# Nanobody substitutions against a DUF3024 domain-containing protein

Target, a DUF3024 domain-containing protein from the Patescibacteria group: MDNKEQEKVINQIEKFFEVPERVADKIKIIAEKVRGGYVLIETRPRWDGSAGPWTKHPIAKIVFHNPLQEWRVYWMRASGKWWFYGQYKTFNKVLKIIDEDKDGCFWG

Starting nanobody, numbered sequentially along the chain: EVQLVESGGGLVQAGGSLRLSCAASGSIYDYREMGWYRQAPGKQRVVVASIYRRGIIDYSNSVKGRFTISRDNAKNTVYLQMNSLKPEDTAVYYCWLSESQGKDYWGQGTQVTVSS

Computed backbone of the complex, before any changes:
């Protein structure tokens, strides 16, 4: 996937998870490219109010598996390690699964 | 289709407290945002307090430090603890949930009247 397609996917993720204006000063969702996929990152202002970059907390990793033509989703456990969550045929389904978070793995 | 039922409103003296509850007919866990609006006589309905996803809480400036929003996912209930009530808090209070797809659900409202 070339750099233009990666930027398009990042923009798609960040638009999909755009937060309401009333909370935009408290939380923002960004995406970063990794080998084979993307990581969704929750960012928040520093807890002590100090100036500087917002804190980053990875919440989901999305990897495309070429041999099976499927998207694989991982979540971050307390150990700091990625654990397999599920596999899906479409990227849109992946975004919806993460957004809905029926099992409480990604957002809380 | 979720149904929302507010309770806990009533008449209270200035300086008093009330706790509003909003019981949902189904799981509230899946909703992107939830909270409370109020509408004073002759005024527009305005946000009072909200919870976004992972417990990102926002309050209107007029209620900060006096009101506390919370939720109980096991009971499918959203709460608003209202302390240090003032006559200007008099309004109909509405529970609200927002889906990830942008659809909103509203309760029928509960009257809160604060007398001096």
């Amino acid at each position: 996937m070339d750099n233009k397609e990666q930027e398009k996917v990042i923009n798609q993720i960040e638009k999909f998870f755009e937060v309401p204006e009333r909370v935009a000063d408290k939380i923002k969702i960004i995406a970063e490219k990794v080998r084979g996929g993307y990581v969704l990152i929750e960012t928040r202002p520093r807890w002590d109010g100090s100036a500087g970059p917002w804190t980053k907390h990875p919440i989901a990793k999305i990897v495309f598996h070429n041999p099976l033509q499927e998207w694989r989703v991982y979540w971050m456990r307390a150990s700091g390690k990625w654990w397999f969550y599920g596999q899906y045929k479409t990227f849109n389904k992946v975004l919806k699964i993460i957004d809905e978070d029926k099992d409480g793995c990604f957002w809380g | 289709e979720v149904q929302l039922v507010e309770s806990g409103g009533g008449l209270v003296q200035a300086g008093g407290s009330l706790r509003l509850s909003c019981a949902a007919s189904g799981s509230i866990y899946d909703y992107r945002e939830m909270g409370w609006y109020r509408q004073a006589p002759g005024k527009q309905r305005v946000v009072v307090a909200s919870i976004y996803r992972r417990g990102i809480i926002d309050y209107s400036n007029s209620v900060k430090g006096r009101f506390t929003i919370s939720r109980d996912n096991a009971k499918n209930t959203v709460y608003l603890q209202m302390n240090s009530l003032k006559p200007e808090d008099t309004a109909v209070y509405y529970c609200w949930l927002s889906e990830s797809q942008g659809k909103d659900y509203w309760g029928q409202g509960t009257q809160v009247t604060v007398s001096s």

All structures and binding changes here are a computational model's predictions, not experimental observations.

## The CDR2 contact patch and the edge of CDR1

The first candidate carried I56V in CDR2, and predicted affinity was higher. I56 had rested against target V23, K26, I27 and R44. Valine kept all but R44, while the binder's R54 gained contact with target I27 and a backbone hydrogen bond to R44. The shorter side chain may have let the loop settle closer. This candidate became the reference.

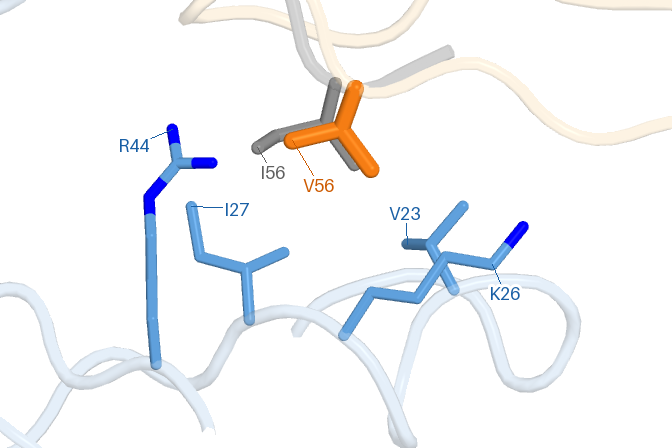
I56V beside target V23, K26, I27 and R44, with the old side chain gray, the new one orange and target residues blue. In every panel, a dashed line is a polar contact in that particular model; only those that persist from model to model count as bonds in the text.

D30T, in CDR1, was computed to be favorable. Aspartate had only grazed target E100, D101 and K102, and threonine lay just as lightly against D99 and E100. Removing a negative charge beside these acidic residues probably helped, and the binder's Y29 also gained a hydrogen bond to the target K102 backbone. The reference now included T30.

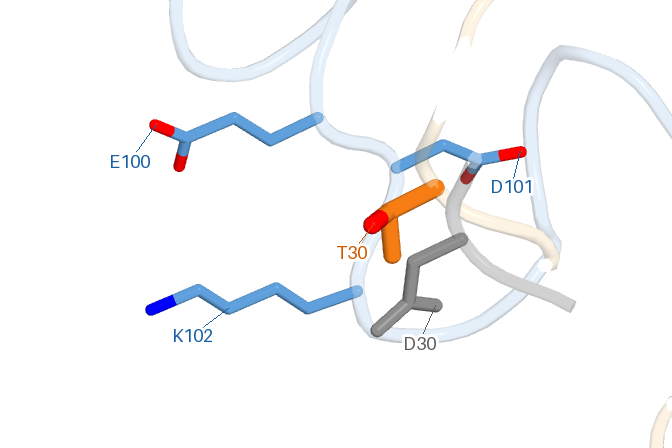
D30T near target E100, D101 and K102.

## Around target R22, K26 and I27

The next candidate combined E33D, D58S and K103A, and it was inferior by the score. D33 kept the salt bridge to target R22, and the binder's S50 gained a hydrogen bond to that arginine. S58, however, lost the aspartate's salt bridge to target K26 and its close contact with R22. Position 103 had no consistent contact either way. No single substitution could be blamed, and none was kept.

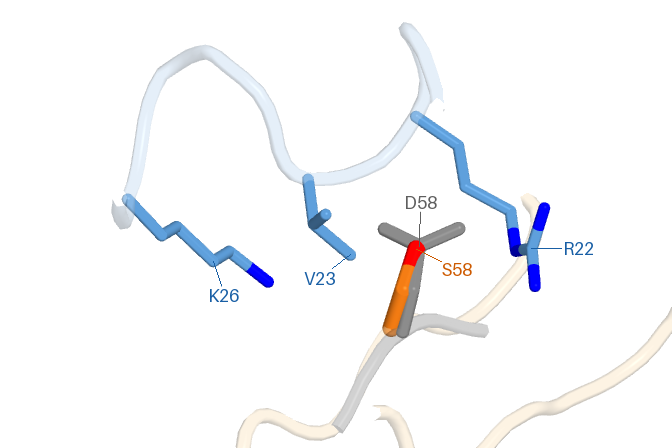
D58S with target R22, V23 and K26.

With R54L in CDR2, predicted binding was essentially unchanged. Arginine had formed a salt bridge with target E42 and a hydrogen bond to the W107 backbone, but it also sat near the like-charged R44. Leucine gave up all of these while keeping the packing on I27, E42 and W107 and the backbone bond to R44. Lost attraction and relieved repulsion may have cancelled. The reference retained R54.

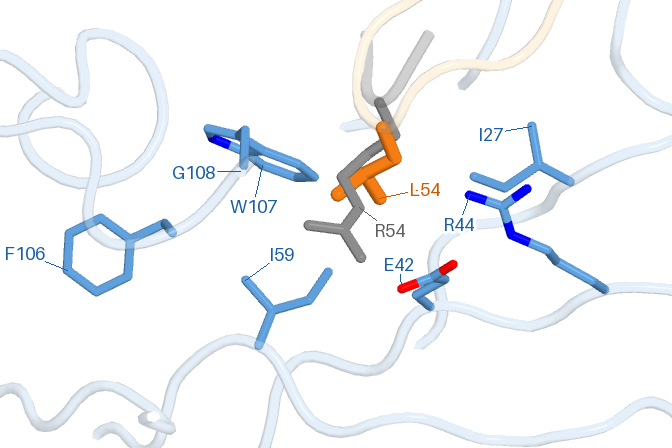
R54L among target I27, E42, R44 and W107.

E33D alone was disfavored by the calculation. The salt bridge to target R22 survived and the binder's S50 again bonded to R22, but its D58 no longer lay against that arginine and its Y29 lost the bond to target K102. A shorter acid may have drawn R22 into a less useful position, so E33 stayed.

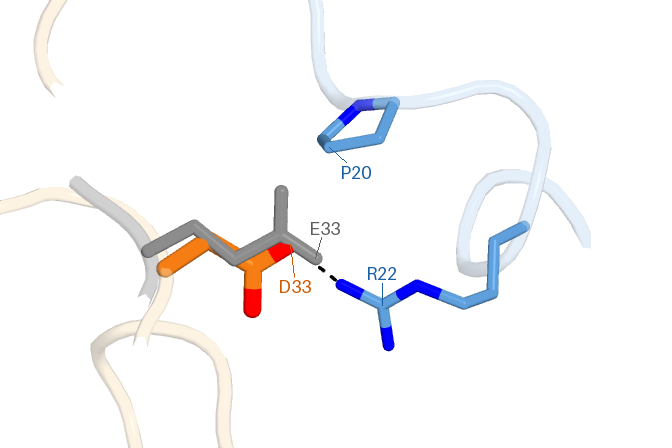
E33D beside target P20 and R22.

## The CDR1 and CDR2 loops near target D99 and K26

Predicted affinity was much lower with R53Q. Arginine had made a salt bridge to target D99, hydrogen-bonded to its backbone and lain against W107. The glutamine variant yielded no reliable bound structure. Being shorter and neutral, it presumably could not replace that anchor.

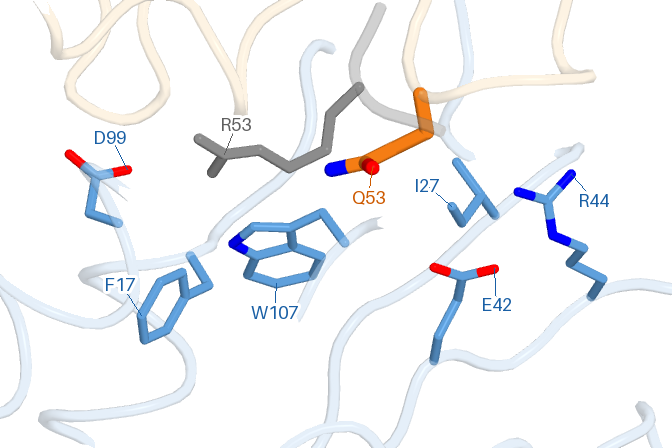
R53Q with target F17, D99 and W107.

Y29S came out about level by the score and was not adopted. Tyrosine had hydrogen-bonded to the target K102 backbone, whereas serine made no lasting contact. That bond apparently contributed little.

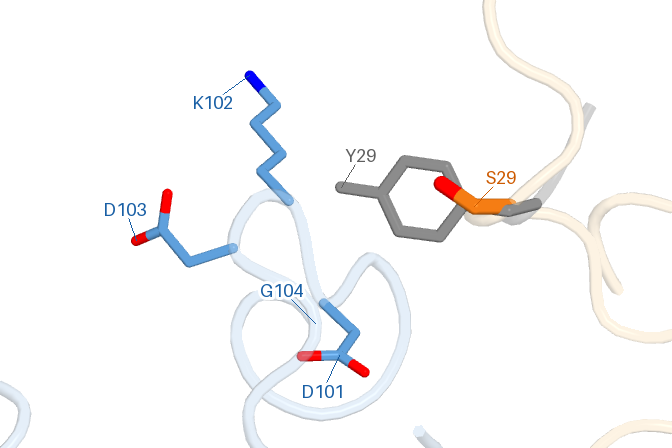
Y29S near target D101, K102, D103 and G104.

The calculation disfavored I57W. Both residues hydrogen-bonded to target K26 through their own backbone, so the contacts did not explain the loss. I57 remained.

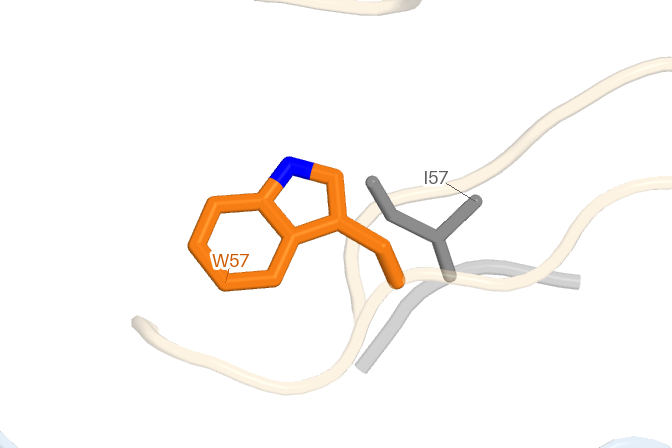
I57W, with no target residue close enough to be drawn.

R32Y, E33Y and S50Y together were computed to be strongly unfavorable. R32 had formed a salt bridge with target D99 and a hydrogen bond to the F16 backbone, E33 had paired with target R22, and S50 had brushed R22. The variant could not be placed on the target with confidence. Lost charge pairing and added bulk were both plausible causes, and they could not be separated.

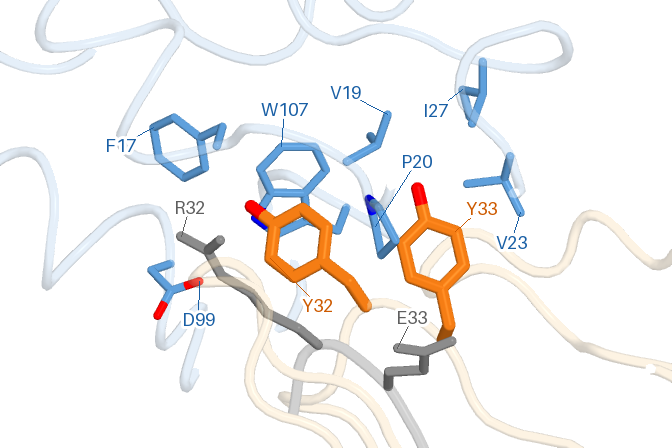
R32Y and E33Y with target F17, V19, P20, V23 and D99.

## The CDR2 strands facing target R22 to I27

D58L reduced predicted binding. Leucine packed against target R22, V23 and K26 but could not keep the salt bridge to K26. Although the binder's Y52 gained contact with target I27, its V56 lost V23 and its I57 lost the backbone bond to K26. The branched, nonpolar side chain seemed to disturb its neighbors, and it was dropped.

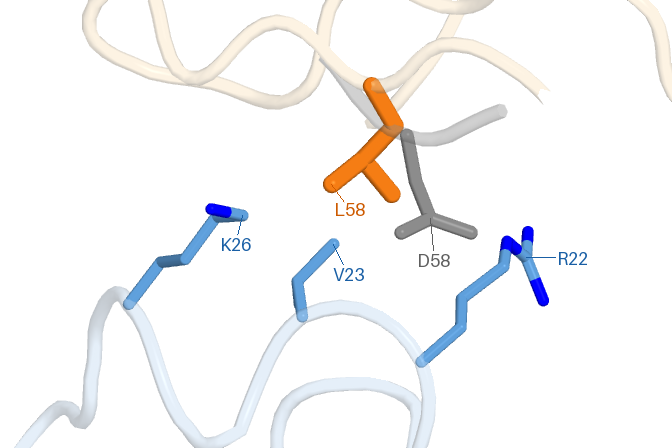
D58L against target R22, V23 and K26.

S50P was far inferior by the score. Serine and proline both made only glancing contact with target R22, but the binder's R54 came away from target I27 and its D58 from R22. Proline lacks a backbone NH and restricts the chain, so it may have distorted the strand supporting CDR2.

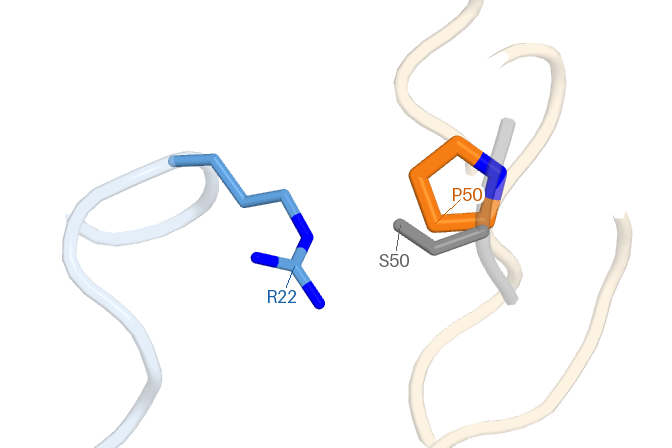
S50P next to target R22.

For V56Y, predicted affinity was much lower. Valine had fitted against target V23, K26 and I27, while tyrosine gave no trustworthy complex. Since valine had also outperformed isoleucine, space here was probably limited. The reference kept V56.

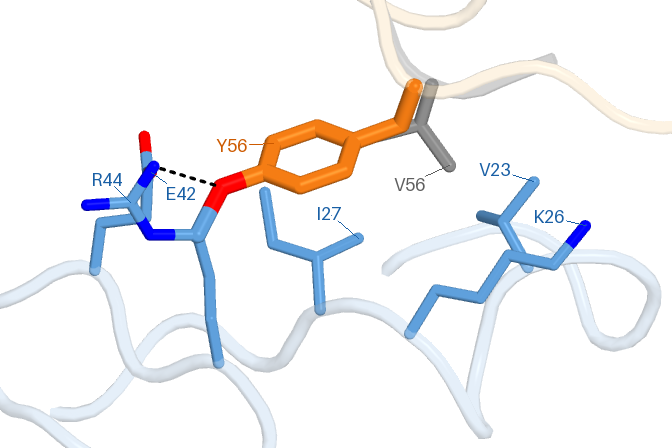
V56Y with target V23, K26, I27, E42 and R44.

## The surface around target E42 and W107, and CDR3

R54K left predicted binding about the same and was not carried forward. Lysine preserved the packing on target I27, E42 and W107, the E42 salt bridge and the backbone bond to R44. It lost the hydrogen bond to W107 but avoided the close approach to R44's charge. As with leucine, the arginine head group looked dispensable.

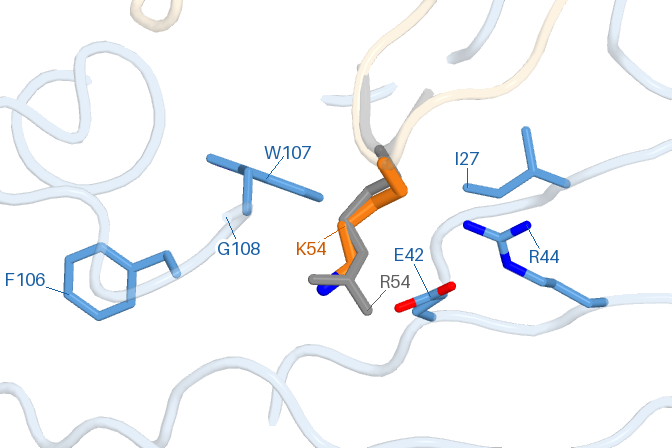
R54K among target I27, E42, R44 and W107.

R54Y was strongly disfavored by the calculation. Tyrosine lay against target W107 and G108, losing I27, E42 and the backbone bond to R44. The binder's Y52 picked up target I27, and its D58 lost contact with R22. Arginine, lysine and leucine had all kept the I27 packing and R44 bond, which suggested that these mattered more than charge and that the rigid ring fitted poorly.

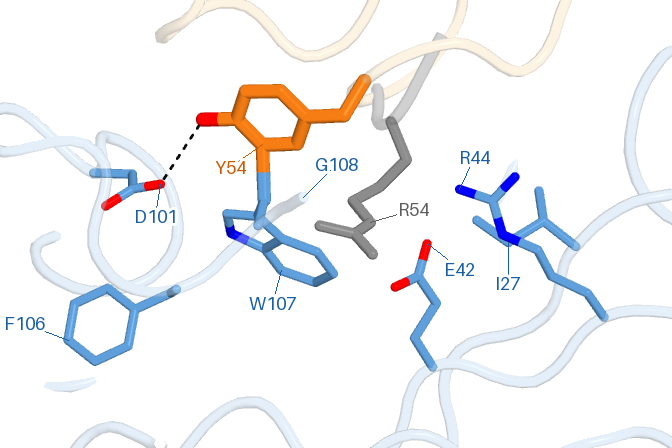
R54Y with target I27, E42, R44, W107 and G108.

A candidate combining R54L, D58S and Q101A improved predicted binding. L54 held the same packing and backbone bond as in its earlier test. S58 gave up the salt bridge to target K26, but hydrogen-bonded to the R22 backbone and stayed against that residue. In CDR3, Q101 had merely skimmed target F16, whereas A101 made a backbone hydrogen bond to target D99.

The binder's K103 also gained a salt bridge to target E100, while its Y29 and S100 lost hydrogen bonds to target K102 and D99, respectively. R54L alone had been neutral and the other substitutions were never isolated, so the credit belonged to the combination. It became the reference.

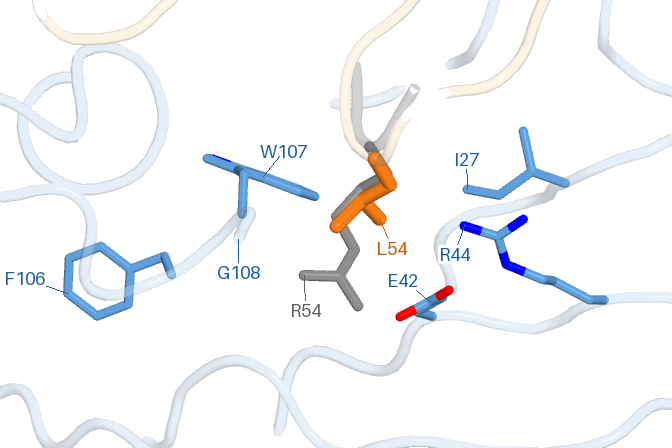
R54L in the combined candidate, with target I27, E42, R44 and W107.

## Target V19, P20 and V23, and the D99 region

Y52K was computed to be highly unfavorable. The tyrosine ring had covered target V19, P20 and V23, and no dependable binding mode emerged with lysine. A flexible, charged side chain was probably a poor match for this nonpolar patch.

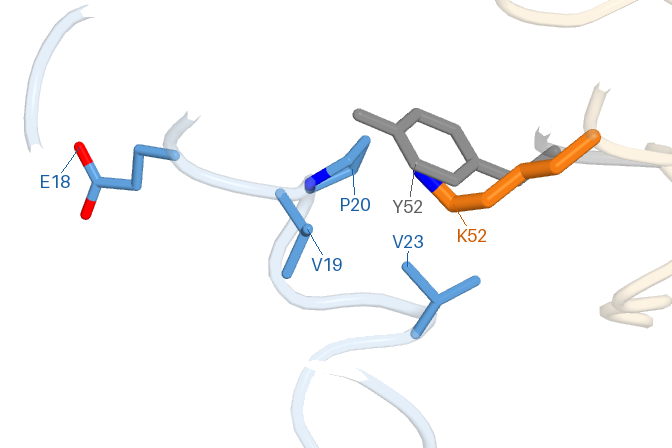
Y52K, laid onto the earlier design's pose, with target E18, V19, P20 and V23.

Predicted binding was also greatly reduced by Y52T, again without a credible complex. Threonine is neutral but much too small to span the same target residues. Both results pointed to a need for the ring's broad surface, and Y52 stayed.

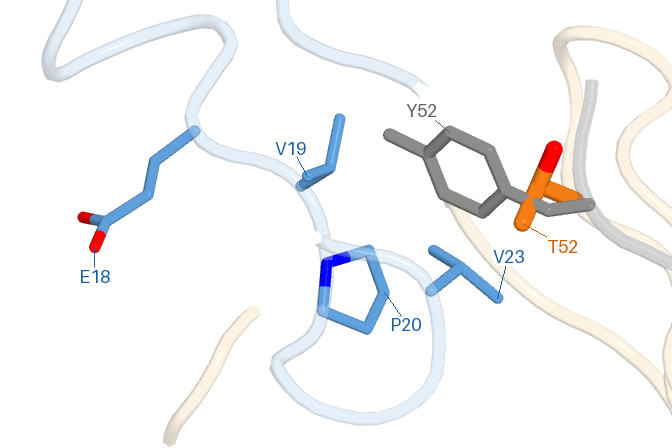
Y52T near target E18, V19, P20 and V23.

Y29R, R53L and I57E together gave much lower predicted affinity. R29 packed on target K102, which tyrosine had only brushed, and E57 kept the backbone bond to target K26. L53 still touched target W107 but lost both the salt bridge and the hydrogen bond to D99. The binder's S100 regained its bond to D99, while its A101 and K103 lost their links to target D99 and E100. Losing R53 was a likely contributor, given R53Q, but this candidate did not isolate it.

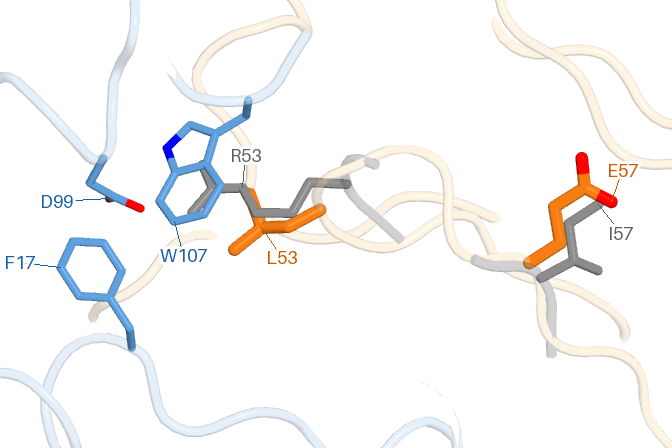
R53L and I57E, with target F17, D99 and W107.

## What this target wants from a binder

The best design carried D30T, R54L, I56V, D58S and Q101A. It was far superior to the start by the score, with moderate confidence in its modelled interface.

Final sequence: EVQLVESGGGLVQAGGSLRLSCAASGSIYTYREMGWYRQAPGKQRVVVASIYRLGVISYSNSVKGRFTISRDNAKNTVYLQMNSLKPEDTAVYYCWLSESAGKDYWGQGTQVTVSS

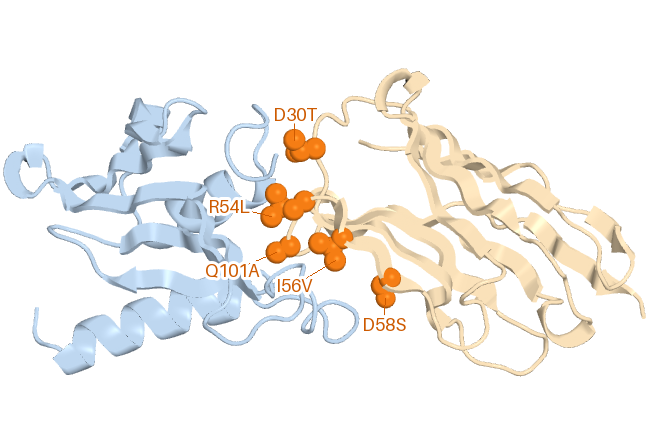
The final complex, with the target pale blue, the binder pale orange and side chains that differ from the start as orange spheres.

The predictions favor an interface built on CDR2: an aromatic Y52 over target V19, P20 and V23, R53 paired with target D99 beside W107, and a compact V56 against target V23, K26 and I27. Position 54 accepts leucine, lysine or arginine, each packing on target I27, E42 and W107 with a backbone bond to R44.

In CDR1, they favor neutral threonine over aspartate at 30, near the target's acidic residues, and glutamate over aspartate at 33 for pairing with target R22. R32 adds a salt bridge to target D99, though it was never tested alone, and position 29 tolerates serine. S58 and A101 are supported only in combination with L54.

The calculations argue against aromatic residues at 54, 56 and 57, proline at 50, leucine at 58, and giving up either the ring at 52 or the arginine at 53.